Client: The target is a GGDEF domain-containing protein from Eubacteriales.

Target sequence: MSYLDELTGLPGRRALKEAMLKLSGNYVIAMLDIDFFKKFNDRYGHDVGDEVLKMVAANIKQVHGNGKAYRYGGEEFTILFPGKTVSEALPLLEEVRQIIEKRSFVLRGKNRPKNKPKTVTKNNGQQKKLSITISIGVAEKTNDTRLPQDVLKNADKALYRAKKKGRNCVSK

Starting binder: QSQLEFFILIFADDDLTEEEIEDLIRSLERLAARYKAEGDEKGAALAEELIRRLKDSNGRPSDAFASFIFDN

Structure prediction before any mutation:
Amino acid sequence: MSYLDELTGLPGRRALKEAMLKLSGNYVIAMLDIDFFKKFNDRYGHDVGDEVLKMVAANIKQVHGNGKAYRYGGEEFTILFPGKTVSEALPLLEEVRQIIEKRSFVLRGKNRPKNKPKTVTKNNGQQKKLSITISIGVAEKTNDTRLPQDVLKNADKALYRAKKKGRNCVSK
Amino acid sequence: QSQLEFFILIFADDDLTEEEIEDLIRSLERLAARYKAEGDEKGAALAEELIRRLKDSNGRPSDAFASFIFDN
């Protein structure tokens, strides 16, 4: 039984668990996280943050190579690649990362920070274009890591390494 | 650049923890390296200058960002 996340339209965590139980043979699991999303929400509020989530989800959904995308949690996403190795998945994930990085997110006048701006902001009322980025950790089933939940855990560890490298990258 | 502007707009706040400042510096270092690889000497110099100001701040990144914006 699958659920769709109302905000993003991606299947959610319950659907991911069900899909993971059906994995067999070779596969890859990727964990994705929006860089500095909590700070973005603190600055601009959850309504603007929801627009970022929708933009990121829409691009993750377009992943090639029969990738199946899920919303894992607040700002986290998962992609499953049945029948692939990490070597095959890496360029597909890098494509998604680059598309999101290059997609300007436009702040309009009414999307100004909810906190009082410091005197340093002199935007003259013009629209601001921001680069939203993601970090990605990826892992594959191996002889030593056969269970999907353990592969997911390894993908999460790789995501941590991506963040420690300065974010906006894919790490294995 | 819109990614450098992202850091300025999001992190111009003097409530950042030491860990958050270190995290931000790692991300700016990666951005500076990308600018260098792309031949964007101006972008690299701006990112490196912002890193320098953040390292010299007394835990007040907004002061580093403020002086950076007024100077550039």

Consultant: All structures and binding effects discussed here are computed predictions that only experiments could confirm.

Client: How do the binder mutations I10V and S62I compare with the starting design?

Consultant: This variant probably matches it, so the start remains the current lead. In helix 1, Ile10 lies against target Lys39, Phe40, Arg43 and Tyr44. The smaller valine reaches only Lys39 and Phe40, which suggests the other contacts are dispensable. Position 62, in helix 4, has no consistent contact either way.

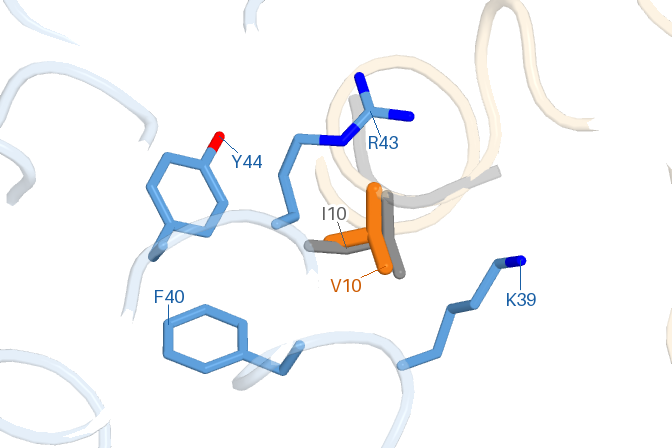
I10V beside target Lys39, Phe40, Arg43 and Tyr44, with the old side chain gray, the new one orange and target residues blue. Only one of the repeated predictions is pictured each time, with dashes for its possible hydrogen bonds; the text follows the consensus of the predictions, so the two can differ.

Client: Do S2M, F11M and R30Q favour or disfavour binding?

Consultant: They are predicted to disfavour it. In helix 1, Met2 spreads further around target Leu130, but Met11 loses the phenylalanine's hold on target Phe36 and Lys39. In helix 2, Gln30 trades contacts with target Gly166, Arg167 and Cys169 for a hydrogen bond to the Lys165 backbone. The losses seem to outweigh the gains.

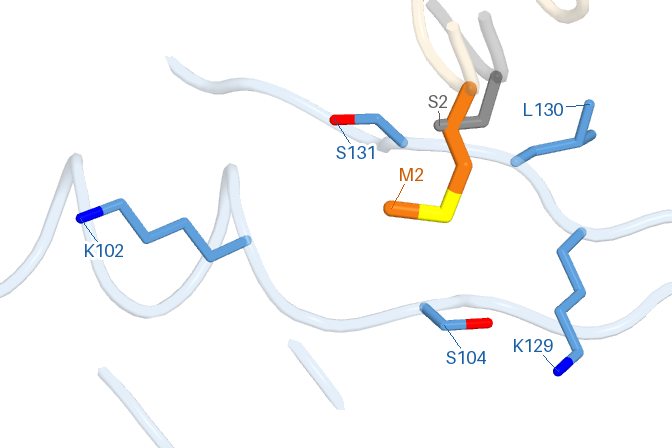
S2M beside target Ser104, Lys129, Leu130 and Ser131.

Client: Does the I10V, D14E variant bind less or more avidly than the current lead?

Consultant: More avidly, by prediction, and it becomes the current lead. In the binder's loop, Asp14 has no steady partner, whereas the longer glutamate forms a salt bridge with target Arg43, which Val10 no longer touches. Binder Glu20 also pairs with target Lys39. These charge pairs plausibly explain the gain, though neither mutation appears alone.

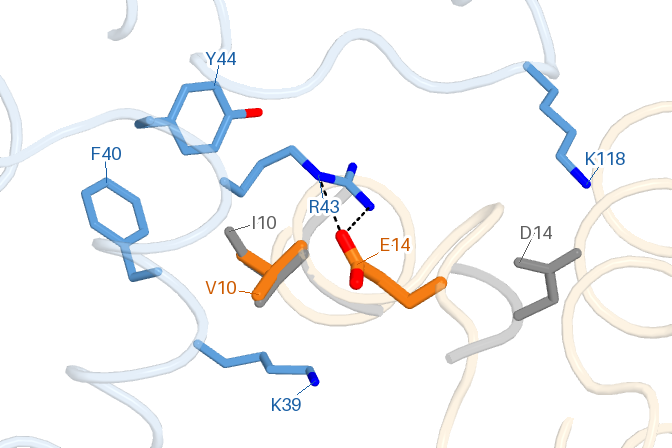
I10V and D14E beside target Lys39, Phe40, Arg43 and Tyr44.

Client: True or false: with S2N, A12W and R34Y, the binder no longer binds as well as the current lead.

Consultant: True, it is expected to bind less well. Asn2 gains a hydrogen bond to target Ser104 but loses backbone pairing with Ser131. Trp12, also in helix 1, replaces a backbone hydrogen bond to target Arg43 with packing. In helix 2, Tyr34 gives up arginine's links to target Glu101 and Asn168.

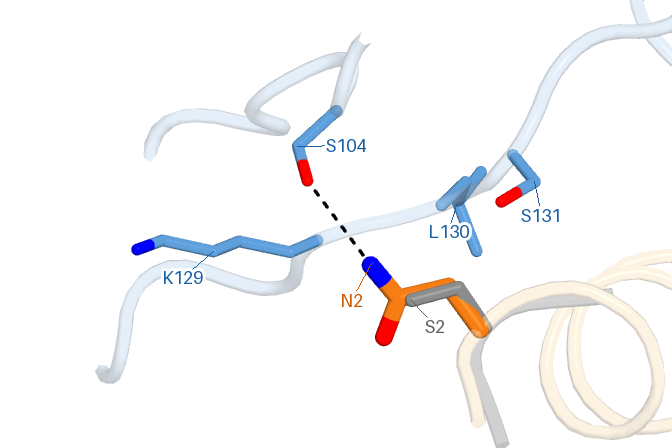
S2N beside target Ser104, Lys129, Leu130 and Ser131.

Client: Evaluate V10I with L16Q against the current lead.

Consultant: It probably underperforms. Ile10 regains target Arg43 and Tyr44, and loop residue 16 goes from grazing target Lys39 to hydrogen bonding with it. Binder Ser2, however, loses its backbone pairing with target Ser131. That may matter, since the local gains do not explain the decline.

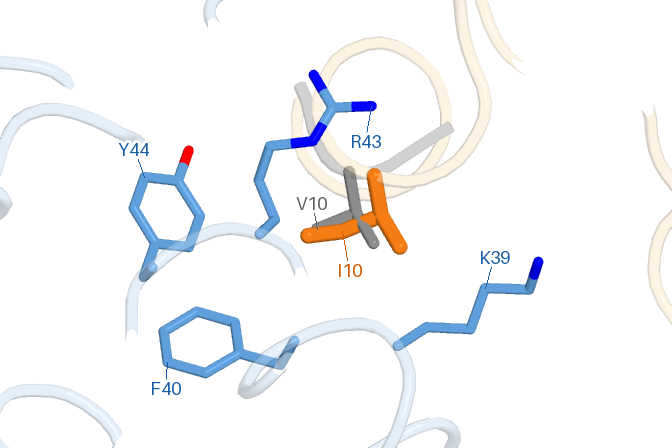
V10I beside target Lys39, Phe40, Arg43 and Tyr44.

Client: Comment on whether D23W with R26D favours binding.

Consultant: The pair strongly disfavours predicted binding, leaving no reliable bound arrangement. In the current lead's helix 2, Asp23 pairs with target Arg167, and Arg26 rests against target Lys164 despite their like charges. Tryptophan cannot make that salt bridge and aspartate has less reach than arginine, so either could be responsible.

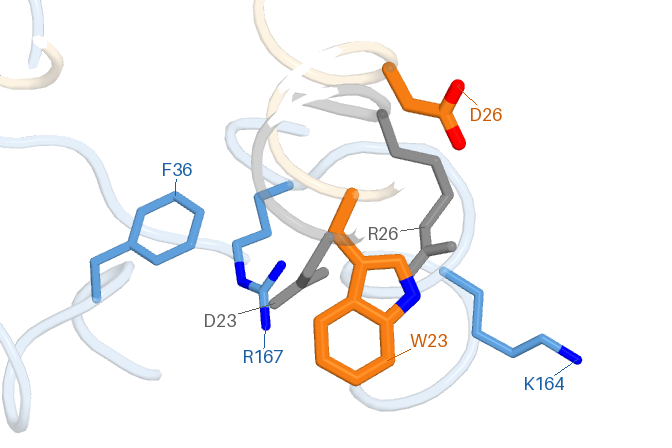
D23W and R26D with target Phe36, Lys164 and Arg167.

Client: Would F11W with D13E bind less or more avidly?

Consultant: Far less avidly, according to the predictions. Trp11 still meets target Phe36 and Lys39, but binder Glu20 loses its salt bridge to that lysine. In the loop, Glu13 retains target Pro117 and Thr119 while losing aspartate's hydrogen bonds to the Lys118 and Thr119 backbone. The larger side chains may disturb a close fit.

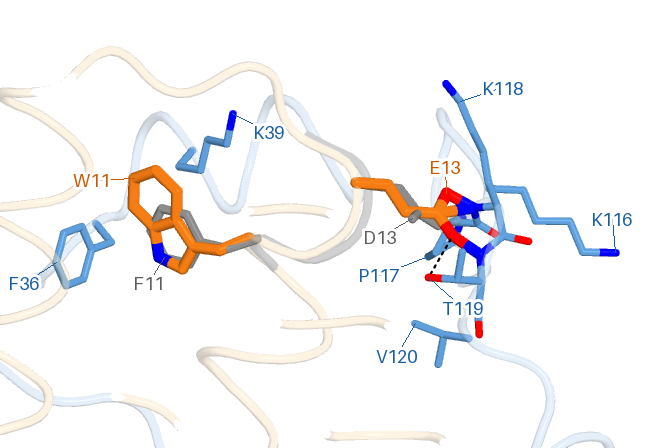
D13E and F11W with target Phe36, Lys39, Pro117, Lys118 and Thr119.

Client: True or false: F7M with F11M weakens binding relative to the current lead.

Consultant: True, modelled binding is far weaker, and the binder cannot be placed with confidence. Both helix 1 phenylalanines normally press against target Phe36. Methionine is hydrophobic but flexible and ringless, so this patch may need aromatic shape too.

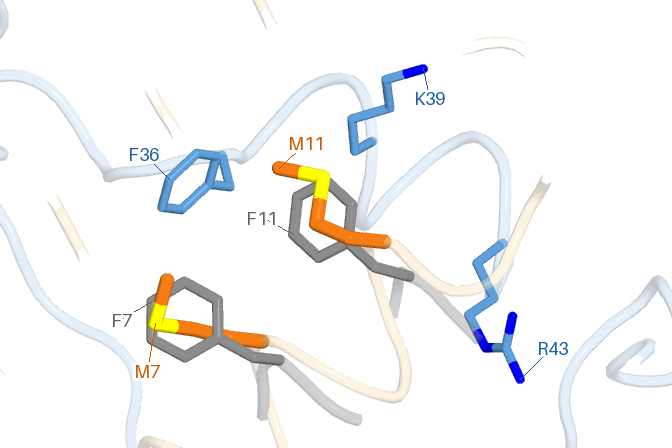
F7M and F11M with target Phe36, Lys39 and Arg43.

Client: How do S2E, R30N and A66Q affect the binder?

Consultant: This variant probably outperforms the current lead, and all three mutations carry forward. Glu2 keeps the backbone pairing with target Ser131, adding a hydrogen bond to Ser104 and packing against Lys129. Asn30 preserves arginine's bond to the target Arg167 backbone, and Gln66 in helix 4 settles against target Thr119, which alanine only brushes. The salt bridge to target Arg43 passes from binder Glu14 to Asp13. No single mutation can take the credit.

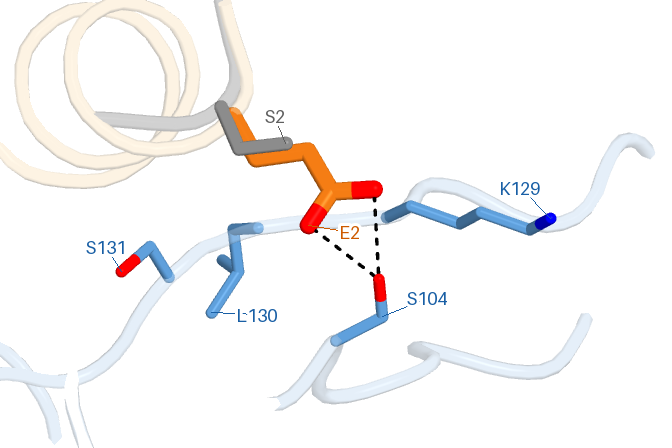
S2E beside target Ser104, Lys129, Leu130 and Ser131.

Client: Do F11I and E19R favour or disfavour binding?

Consultant: They are predicted to disfavour it heavily. Ile11 still touches target Phe36 and Lys39, but binder Phe6 loses target Phe40. In helix 2, Arg19 puts a positive charge near target Lys164, which glutamate hardly reaches. Repulsion and the missing ring could both contribute.

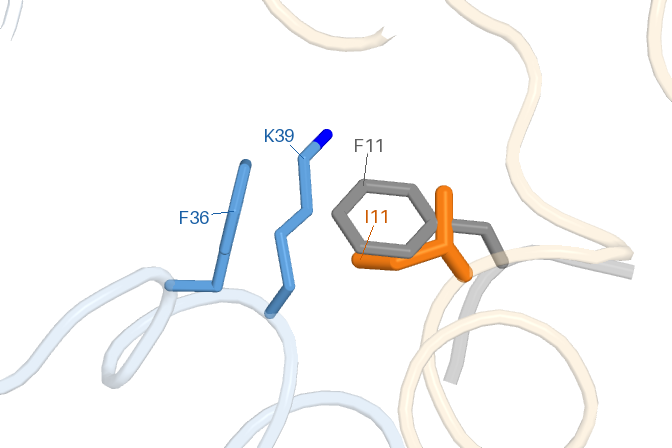
F11I beside target Phe36 and Lys39.

Client: Is binding less or more avid with Q3N, E20Q and S27E?

Consultant: Much less avid, as computed, with no dependable placement. Shortening Gln3 in helix 1 may break its hydrogen bond to target Glu101. In helix 2, Gln20 lacks the charge that pairs with target Lys39, and Glu27 brings bulk and charge where serine fits against target Phe36 and Gly166.

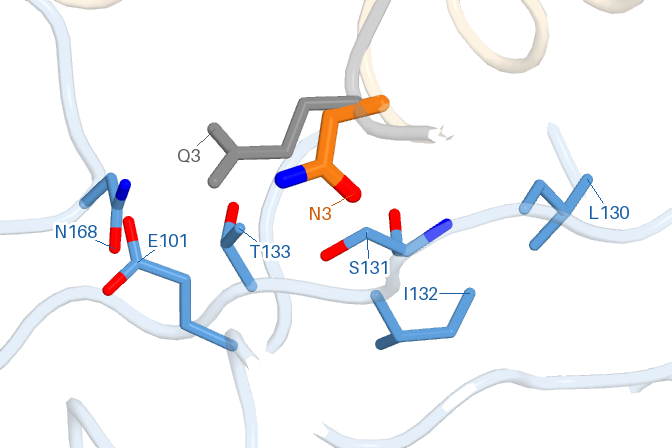
Q3N, with the variant laid onto the earlier design's pose, near target Glu101, Ser131 and Thr133.

Client: True or false: with E2Y and F6P, the binder falls short of the current lead.

Consultant: True, by a wide predicted margin, and no convincing complex emerges. Phe6 normally nestles among target Phe36, Phe40, Leu130 and Ile132. Proline removes that ring and may distort helix 1, while Tyr2 may upset glutamate's contacts with target Ser104 and Ser131.

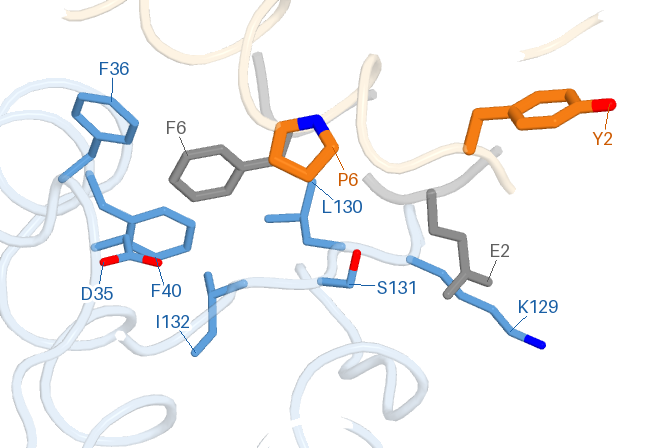
F6P and E2Y with target Phe36, Phe40, Leu130, Ser131 and Ile132.

Client: Evaluate E5Q with A47V.

Consultant: This variant probably outperforms the current lead and takes its place. Position 5 in helix 1 only skims target Lys128 and Lys129, with glutamine also brushing Leu130. Position 47 in helix 3 has no lasting target contact before or after. The contacts do not explain this gain.

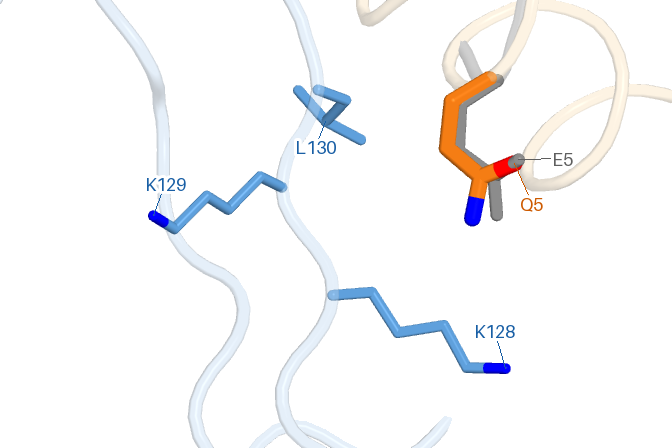
E5Q beside target Lys128, Lys129 and Leu130.

Client: Comment on the effect of D13P with A44H on binding.

Consultant: They sharply disfavour it in the predictions, and the binder's position becomes uncertain. Proline cannot keep Asp13's salt bridge to target Arg43 and may reshape the loop near target Pro117. Ala44 in helix 3 has no steady target contact, but histidine there could affect the fold.

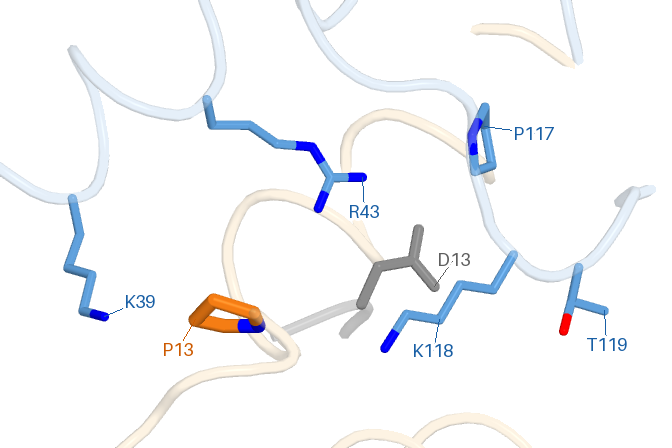
D13P, with the variant laid onto the earlier design's pose, near target Arg43, Pro117 and Thr119.

Client: Does the F7K, R26D variant bind less or more avidly?

Consultant: It is expected to bind far less avidly, with no trustworthy pose. Lys7 puts a charge where a ring meets target Phe36, and Asp26 replaces an arginine bonded to the target Lys164 backbone. Both variants containing R26D fare badly, but each changes another interface residue too.

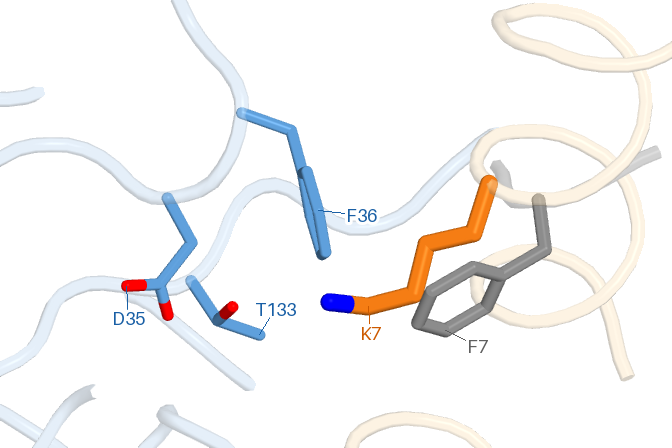
F7K, with the variant laid onto the earlier design's pose, near target Asp35, Phe36 and Thr133.

Client: True or false: S27A with I69V binds less well than the current lead.

Consultant: False; predicted binding is about the same, and the current lead stays. Ala27 keeps target Phe36 but loses serine's hydrogen bond to the Gly166 backbone, while Val69 in helix 4 picks up target Thr119. Either the bond matters little or the new contact offsets it.

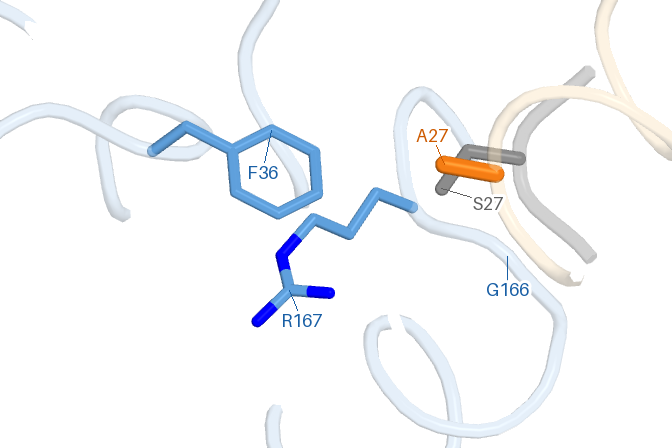
S27A beside target Phe36, Gly166 and Arg167.

Client: How does L9E with S27A compare?

Consultant: It probably matches the current lead and is not carried forward. In helix 1, Leu9 leans on target Lys128. Glutamate adds a salt bridge there and hydrogen bonds to target Tyr44 and, through its backbone, Arg43. Ala27 again loses its bond to target Gly166, and binder Gln3 stops packing against target Glu101. The extra contacts bring no clear net benefit.

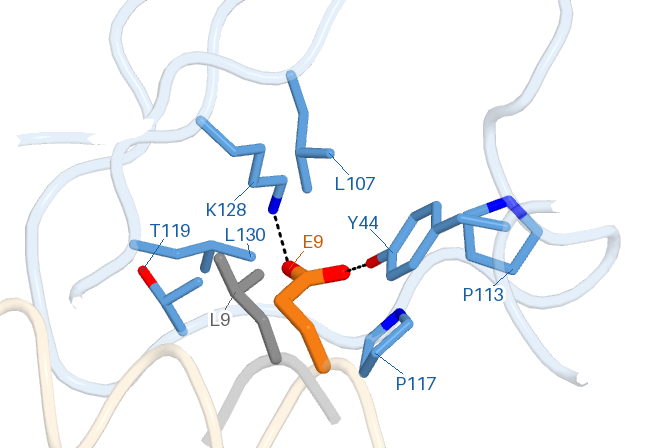
L9E beside target Tyr44, Lys128 and Leu130.

Client: Which design is best overall?

Consultant: The one carrying S2E, E5Q, I10V, D14E, R30N, A47V and A66Q. It is predicted to bind far better than the start, with a confidently modelled interface.

Final sequence: QEQLQFFILVFADEDLTEEEIEDLIRSLENLAARYKAEGDEKGAALVEELIRRLKDSNGRPSDAFQSFIFDN

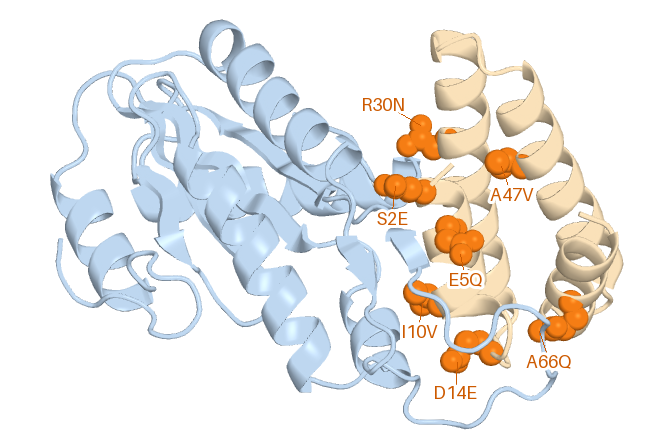
The final complex, with the target pale blue, the binder pale orange and side chains that differ from the start as orange spheres.

Client: What does this target want from a binder?

Consultant: The predictions favour an aromatic core on helix 1: Phe6, Phe7 and Phe11 around target Phe36, with Val10 against target Lys39 and Phe40. Around it they favour acidic residues facing the target's positive charges. In the final design, binder Asp13 pairs with target Arg43, binder Glu14 and Glu20 with target Lys39, and binder Asp23 with target Arg167.

At the edges, the favoured design uses hydrogen bonds: Glu2 to target Ser104 and Ser131, Gln3 to target Glu101, and Arg26, Asn30 and Arg34 to the target backbone from Lys164 to Asn168. A small serine or alanine suits binder position 27.

The predictions argue against replacing the core phenylalanines, removing the paired acids at 13, 20 or 23, putting proline at 6 or 13 or aspartate at 26, and adding positive charge near target Lys164. Each warning is an inference, because every variant combines mutations.